# Minibinder replacements against a Riesia ferredoxin

The binder covers a surface made mostly of loops on an adrenodoxin family ferredoxin from Riesia, where hydrophobic side chains and cysteines lie beside an exposed arginine. All structures and binding effects here are computed estimates that only experiments could confirm.

Target sequence: MKSFKIFLKKREIFFDRKFHRNILEVLQNNQIPIGYQCQLGFCGLCKVYLKKGDISYFYRPIALLKSKEILTCICRPVNNIVIEIC

Starting binder, 82 residues: GKSFAEMSPEELFKFHKGVAKNLEEMIESGEIDEPFSRRKKERLVRELAKHIRRLVRRKPDAETRKLKKRFRRIFRKILANN

Structure prediction before any mutation:
């Protein structure tokens, strides 16, 4: 199973399915301040901007999302990605 | 993006109205059934109900009460499909 890099403005972290279920979990494990509440895809508090790369959702987002927004609690990267915390 | 605390009552209402529409579409398409176990559906309903109660407190008007009734119907449908 391949790990992927997640690039942030000041940081580079690694996502690995062995250790992380979703992008929210890896961000939390690396002490990156990100809001969350529901972890079910409806509240939108865990959203970030996806600038480059691709993600896969476990299921369709319930929250209302703007262009380039992704819900970190219900997705994982499928390649190296660039994200921006709001 | 804005936290719920930073949203105006009107923004919060519009956000949850969008959530209701998305859930109704997912129920009709069957998308709510396959990825959600019974336990996860129950958690979804409980958490969302908390958010709707907060919305009603922040915007206590007729259109918000109508949206709450809409969510009550949505919750019944989510929990009936197991």
């Amino acid at each position: 199973m391949k790990s992927f890099k997640i690039f942030l403005k000041k940081r580079e972290i690694f996502f690995d399915r062995k250790f992380h279920r979703n992008i929210l979990e890896v961000l939390q494990n690396n002490q990156i301040p990100i809001g969350y509440q529901c972890q079910l895809g409806f509240c939108g508090l865990c959203k970030v901007y996806l600038k480059k790369g691709d993600i896969s959702y476990f299921y369709r987002p319930i929250a209302l999302l703007k262009s380039k927004e992704i819900l970190t609690c219900i997705c994982r990267p499928v390649n190296n990605i660039v994200i921006e915390i709001c | 993006g804005k936290s719920f605390a930073e949203m105006s009552p009107e923004e919060l209402f519009k956000f949850h109205k969008g959530v209701a529409k998305n859930l109704e579409e997912m129920i009709e398409s069957g998308e709510i059934d396959e990825p959600f176990s019974r336990r996860k559906k129950e958690r979804l309903v409980r958490e969302l109900a908390k958010h709707i109660r907060r919305l009603v407190r922040r915007k206590p008007d007729a259109e918000t009460r109508k949206l709450k009734k809409r969510f009550r119907r949505i919750f019944r449908k989510i929990l009936a499909n197991n």

Each mutant is built on the running best and compared with it. Replaced positions always belong to the binder.

## 1. Positions 25, 43 and 48

The replacements are E to W at position 25, R to M at 43 and L to E at 48. E25 forms a salt bridge with target R60, R43 hydrogen-bonds to the target's C38 backbone and touches its L40, and L48 rests on target F42. Predicted binding is far weaker, with no reliable pose. Lost polar contacts and a charge beside an aromatic ring could each contribute.

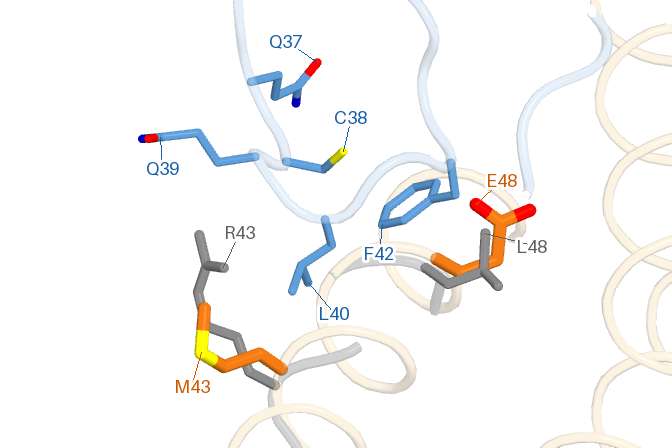
R to M at 43 and L to E at 48, overlaid on the earlier pose near target C38, L40 and F42, with old side chains gray, new ones orange and target residues blue. Each close-up shows one of several predicted models, with close polar atoms joined by dashes; a bond that most other predictions lack is treated as absent in the text.

## 2. Position 15

F to Y at position 15 alters a ring lying against target C43 and A63. The replacement is predicted to stabilize the complex and joins the running best. Y15 contacts target A63 and L64 and hydrogen-bonds to the target's F42 backbone. That bond probably explains the gain, although binder N22 loses its packing against target I62.

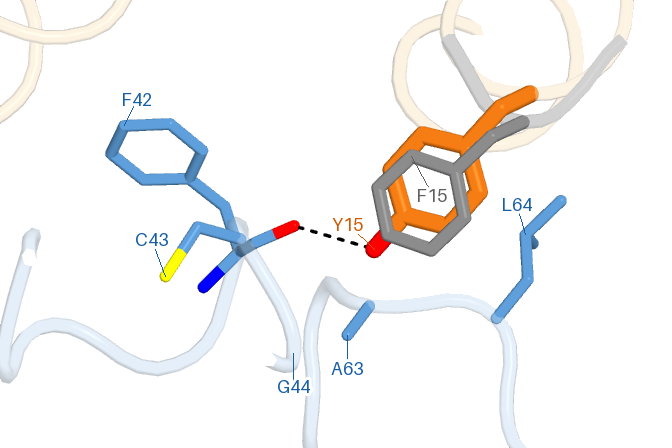
F to Y at 15, with target F42, C43, A63 and L64.

## 3. Positions 1, 31 and 43

This mutant has G to A at position 1, E to R at 31 and R to E at 43. G1 grazes target K47, E31 pairs with target R60, and R43 bonds to the target's C38 backbone. Together they are predicted to be very harmful. A1 gains contact with target L45 and K47, but R31 brings positive charge near R60 and E43 loses the backbone bond, both plausible costs.

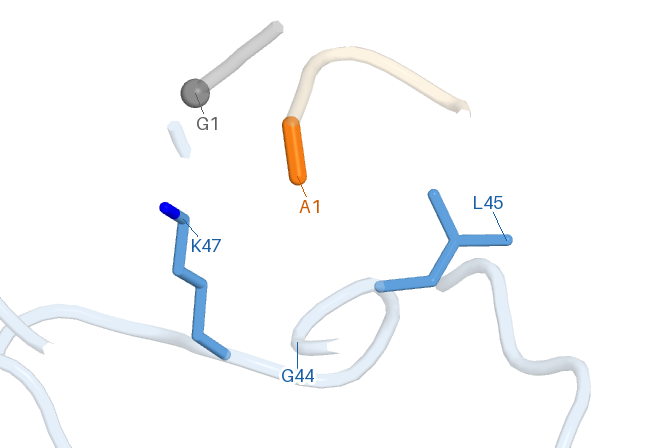
G to A at 1, with target G44, L45 and K47.

## 4. Positions 14, 15 and 18

The mutant combines K to R at position 14, Y to W at 15 and G to A at 18. K14 and G18 only brush target L64, while Y15 contacts target A63, L64 and the F42 backbone. The result is inferior by the score. R14 has no lasting contact and A18 meets L64. W15 keeps the backbone bond but trades L64 for target C43 and G44, perhaps a poorer fit for the larger ring.

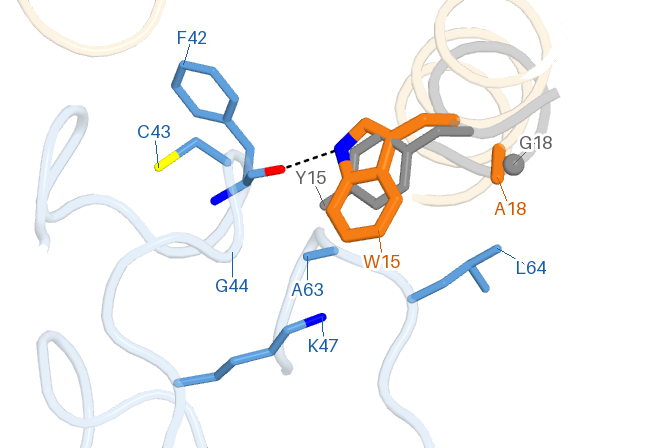
Y to W at 15 and G to A at 18, with target F42, C43, G44, A63 and L64.

## 5. Positions 15 and 25

Y to W at position 15, beside target F42, A63 and L64, now comes with E to V at 25, a salt-bridge partner of target R60. The pair is predicted to weaken binding. W15 shifts as before, and V25 hardly reaches R60. Tryptophan is common to both setbacks but is never tested alone.

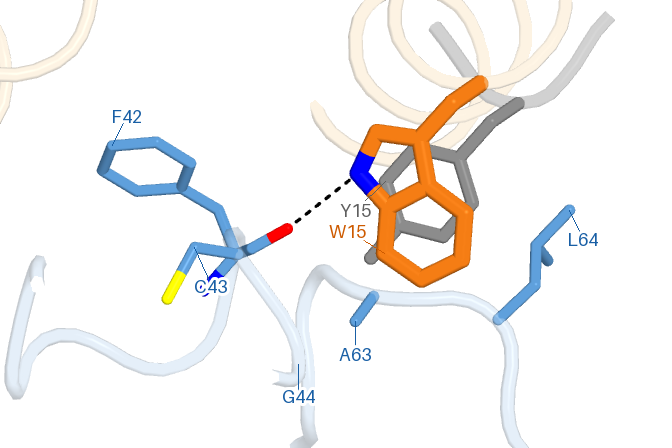
Y to W at 15, with target F42, C43, G44, A63 and L64.

## 6. Positions 15 and 35

Y to S at position 15 removes the ring contacting target F42, A63 and L64, and P to H at 35 changes a residue resting on target Y59. Predicted binding is stronger, and both are carried forward. S15 has no steady contact, whereas H35 keeps Y59 and hydrogen-bonds to the target's F58 backbone. Binder F4, N22 and K40 gain contacts, while binder L44 leaves target I62. The new bond and this resettling may outweigh the lost ring.

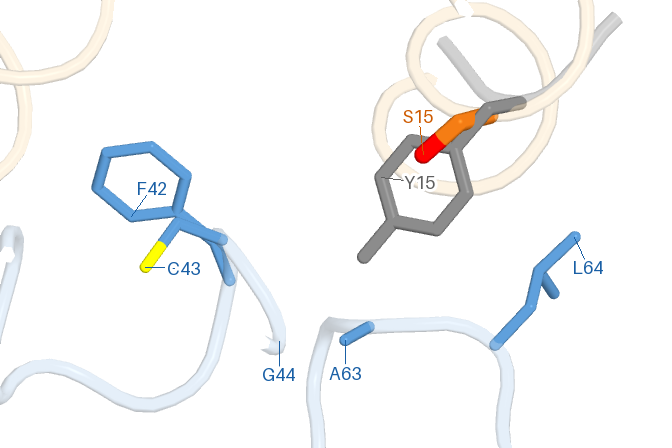
Y to S at 15, with target F42, C43, A63 and L64.

## 7. Positions 19, 40 and 47

Next come V to M at position 19, K to M at 40 and E to Q at 47. On the target, V19 touches I62, K40 touches L40 and Y59, and E47 touches L40 and F42. The combination is predicted to be helpful and becomes the running best. M19 spans target F42 and I62, M40 keeps Y59, and Q47 meets C38 and F42. Binder F4 shifts from target L45 to F42, and binder L44 regains I62. Longer reach at 19 and less charge on a hydrophobic patch are possible reasons.

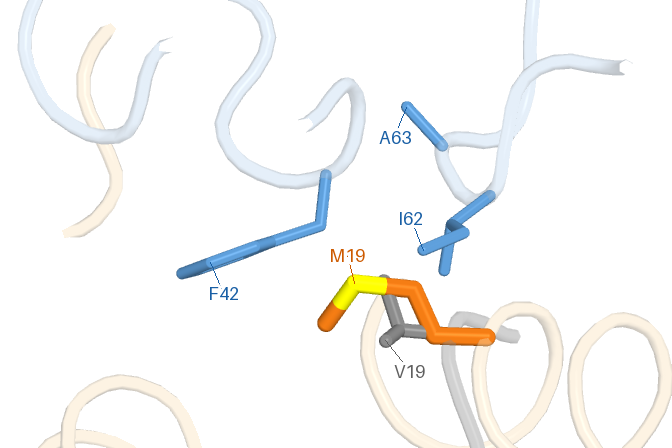
V to M at 19, with target F42, I62 and A63.

## 8. Positions 3, 36 and 44

The replacements are S to L at position 3, F to W at 36 and L to D at 44. S3 skims target L45, F36 lies on target Y59, and L44 sits among target L40, F42 and I62. They are predicted to destabilize the complex greatly, and the binder's placement becomes uncertain. Burying aspartate among hydrophobic side chains is one likely cause.

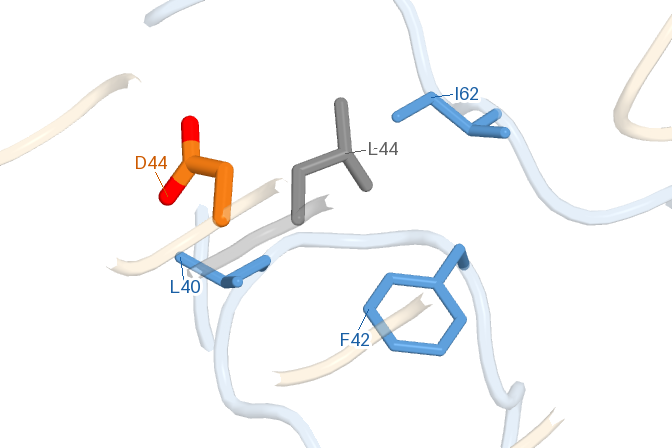
L to D at 44, with target L40, F42 and I62.

## 9. Positions 4 and 36

F to W at position 4 enlarges a ring touching target F42 and C43, and F to Q at 36 removes the ring against target Y59. The mutant is far inferior by the score and has no dependable pose. Crowding at 4 or lost aromatic packing at 36 could be responsible.

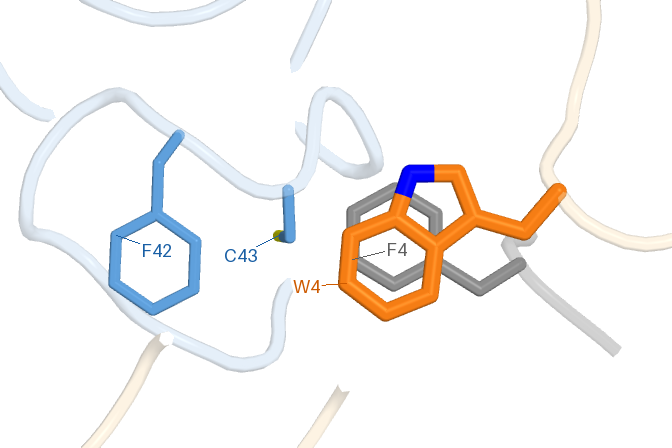
F to W at 4, with target F42 and C43.

## 10. Positions 19 and 35

M to I at position 19 affects contacts with target F42 and I62, and H to G at 35 those with target Y59 and the F58 backbone. Predicted binding is weaker. I19 keeps both partners, but G35 loses the hydrogen bond and most contact with Y59, making it the likelier cause.

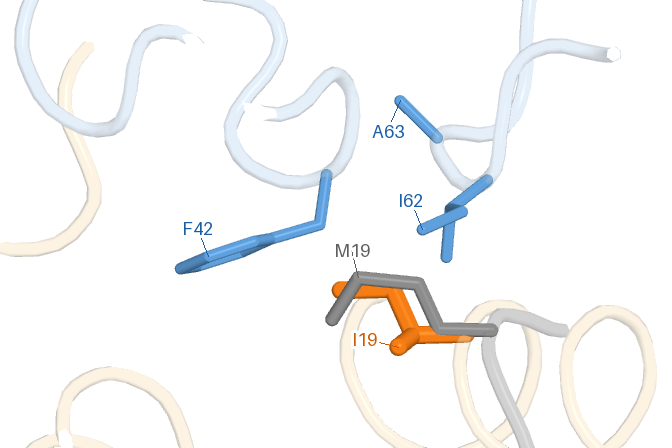
M to I at 19, with target F42, I62 and A63.

## 11. Positions 44 and 51

This mutant pairs L to I at position 44, which touches target L40, F42 and I62, with H to E at 51, which touches F42. It is predicted to destabilize the complex. I44 retains only L40, E51 scarcely meets the target, and binder R43 and Q47 lose target C38. Isoleucine's branching near the backbone may keep it from filling leucine's space.

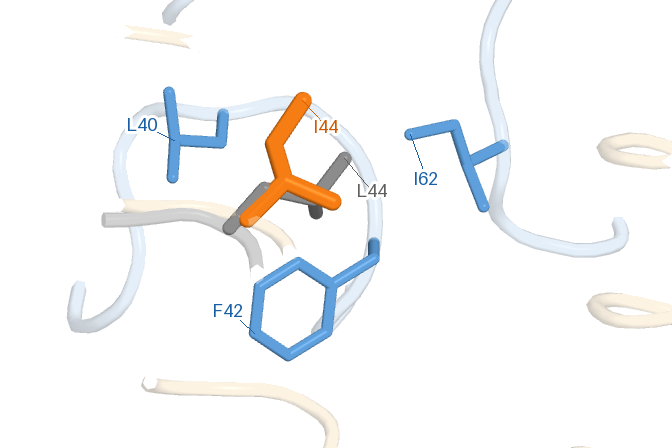
L to I at 44, with target L40, F42 and I62.

## 12. Positions 14, 47 and 48

Here the replacements are K to E at position 14, Q to V at 47 and L to K at 48. K14 brushes target L64, Q47 contacts target C38 and F42, and L48 also contacts F42. The set is predicted to weaken binding sharply, leaving no trustworthy pose. Disrupted packing around F42 is a reasonable guess.

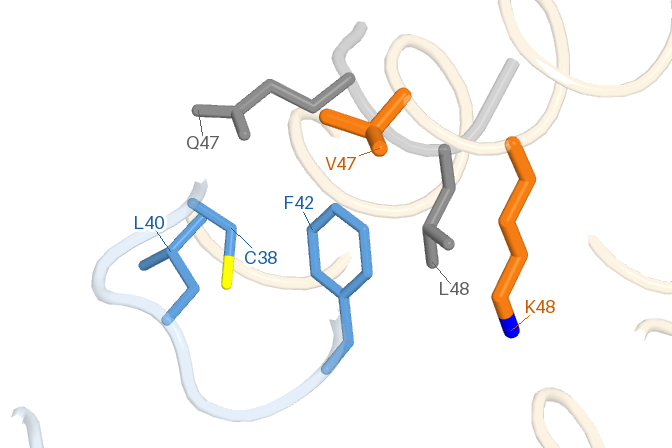
Q to V at 47 and L to K at 48, overlaid on the earlier pose near target C38, L40 and F42.

## 13. Positions 25, 36 and 48

E to Y at position 25, F to A at 36 and L to Y at 48 change partners of target R60, Y59 and F42, respectively. The effect is predicted to be severely harmful. No convincing pose emerges, and with three contact sites disturbed, the cause cannot be assigned.

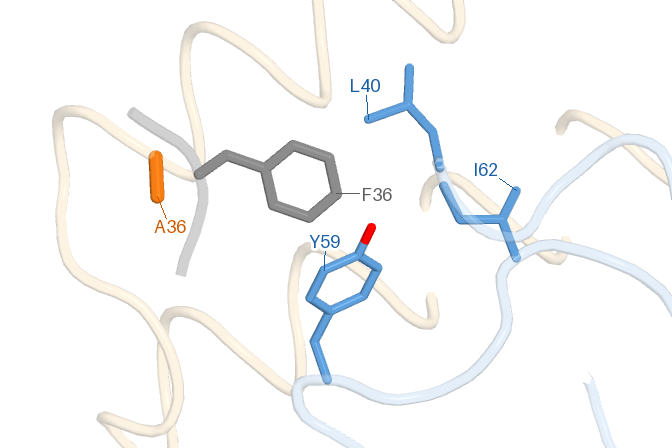
F to A at 36, overlaid on the earlier pose near target L40, Y59 and I62.

## 14. Position 36

F to Y at position 36 adds a hydroxyl to the ring against target Y59. This mutant is inferior by the score. Y36 still lies on Y59, so the contacts do not explain the decline, though a partly buried hydroxyl might.

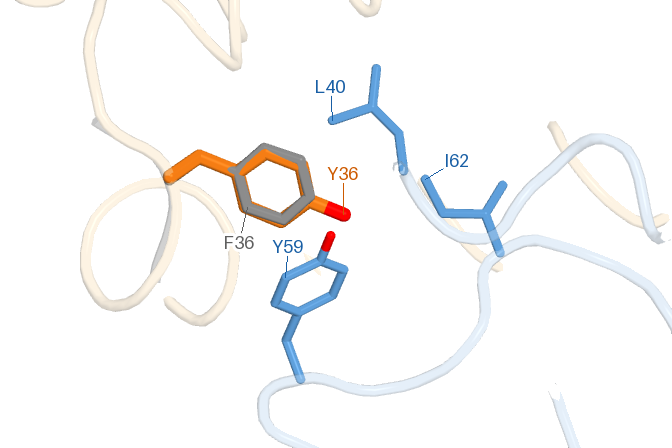
F to Y at 36, with target L40, Y59 and I62.

## 15. Positions 22, 23 and 36

The mutant carries N to V at position 22, L to F at 23 and F to L at 36. N22 and L23 touch target I62, N22 also bonds to its backbone, and F36 meets target Y59. Predicted binding is much weaker, and the pose is unresolved. Valine's side chain cannot hydrogen-bond, and the other replacements may spoil the fit.

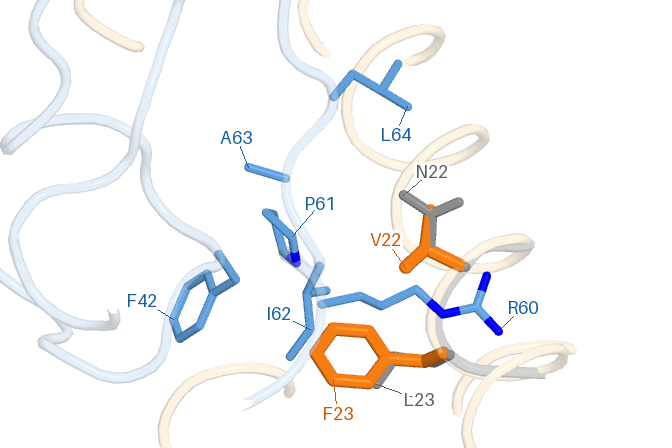
N to V at 22 and L to F at 23, overlaid on the earlier pose near target R60, P61 and I62.

## 16. Positions 3 and 25

S to A at position 3 changes a glancing contact with target L45, and E to Q at 25 neutralizes a partner of target R60. The pair is predicted to be harmless but no real gain, so the running best stands. A3 remains peripheral and Q25 hydrogen-bonds to R60. A polar partner apparently suffices here, with binder E31 still supplying charge.

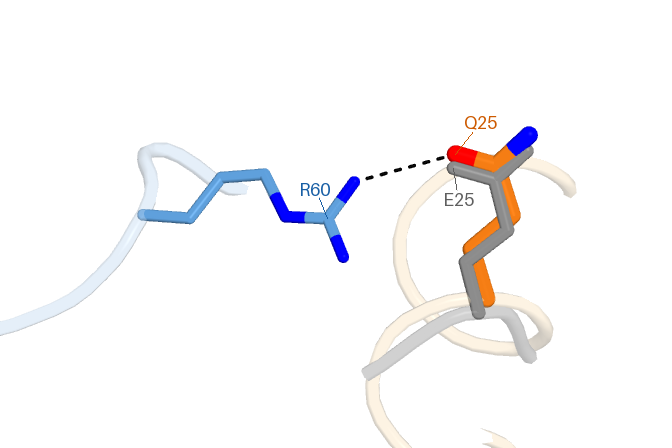
E to Q at 25, with target R60.

## 17. Positions 36, 43 and 44

F to Y at position 36, against target Y59, accompanies R to L at 43 and L to A at 44. R43 contacts target C38 and L40, and L44 contacts target L40, F42 and I62. The mutant ranks far inferior by the score. Y36 gains target I62 and a bond to the L40 backbone, but L43 and A44 nearly lose contact, and binder H35 loses its bond to target F58. Since Y36 alone costs less, the shortened side chains probably add to the damage.

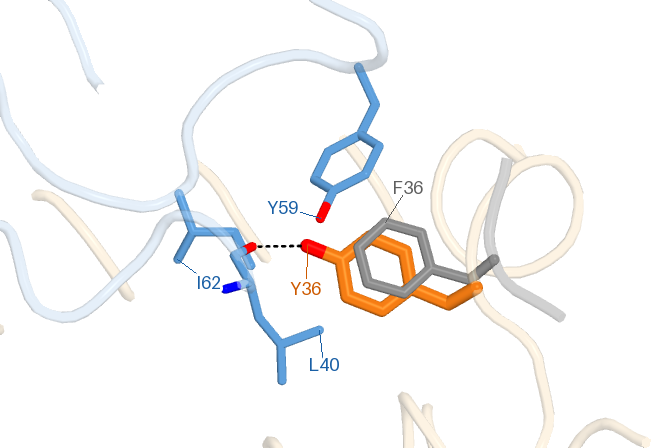
F to Y at 36, with target L40, Y59 and I62.

## 18. Position 52

I to V at position 52 trims a residue with no lasting target contact. Predicted binding is essentially unchanged, and the replacement is not kept. V52 also stays off the interface, which likely explains the tolerance.

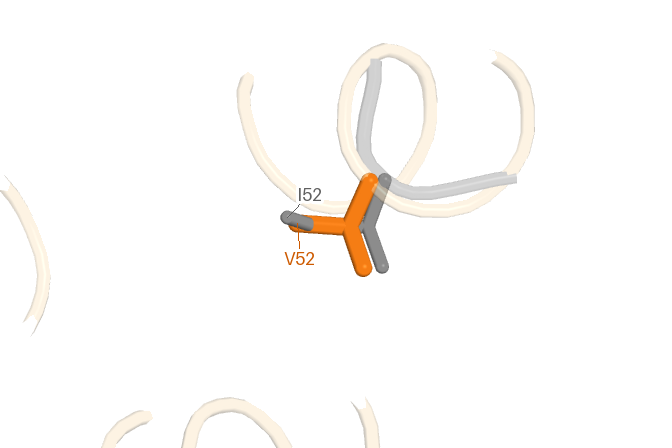
I to V at 52, with no target residue near enough to draw.

## 19. Position 48

L to M at position 48 alters a side chain resting on target F42. It is predicted to destabilize the complex greatly, with no credible pose. Methionine is also hydrophobic, so leucine's shape may be what matters, either against F42 or within the binder's fold.

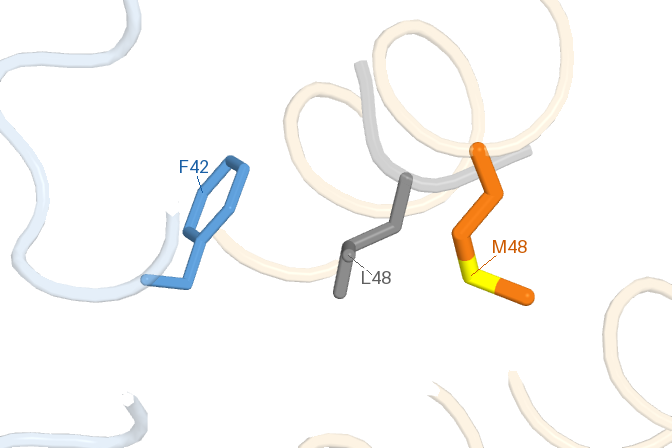
L to M at 48, with target F42.

## The overall best design

Mutant 7 is the overall best: GKSFAEMSPEELFKSHKGMAKNLEEMIESGEIDEHFSRRMKERLVRQLAKHIRRLVRRKPDAETRKLKKRFRRIFRKILANN

It carries S15, M19, H35, M40 and Q47. Its modelled interface is confident, and predicted binding is far stronger than at the start.

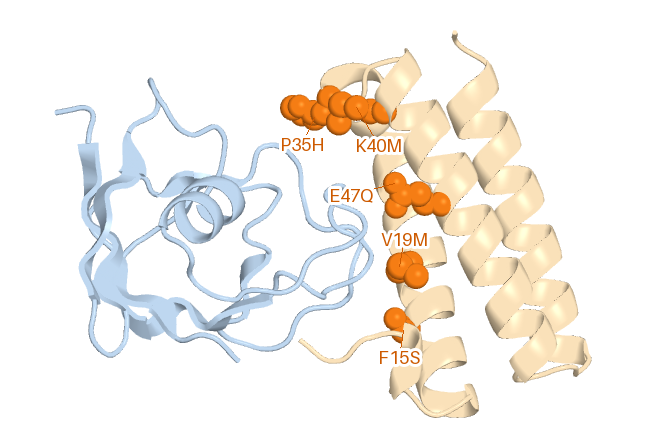
The final complex, with the target pale blue, the binder pale orange and side chains that differ from the start as orange spheres.

## What the target wants

The predictions favor close, uncharged packing around target L40, F42 and I62, supplied by binder F4, M19, L23, M26, L44, Q47, L48 and H51. Target Y59 is covered by binder H35, F36 and M40. The clearest preferences, from single replacements, are leucine over methionine at 48 and phenylalanine over tyrosine at 36.

They also favor side chains that hydrogen-bond to the target's backbone: binder N22 to I62, H35 to F58 and R43 to C38. Target R60 suits glutamate at binder position 31 and glutamate or glutamine at 25. Position 15 can do without a ring, at least alongside H35.

Avoid charges at 44 and 48, isoleucine or alanine at 44, tryptophan at 15 and positive charge facing target R60, though these cautions all come from combined replacements.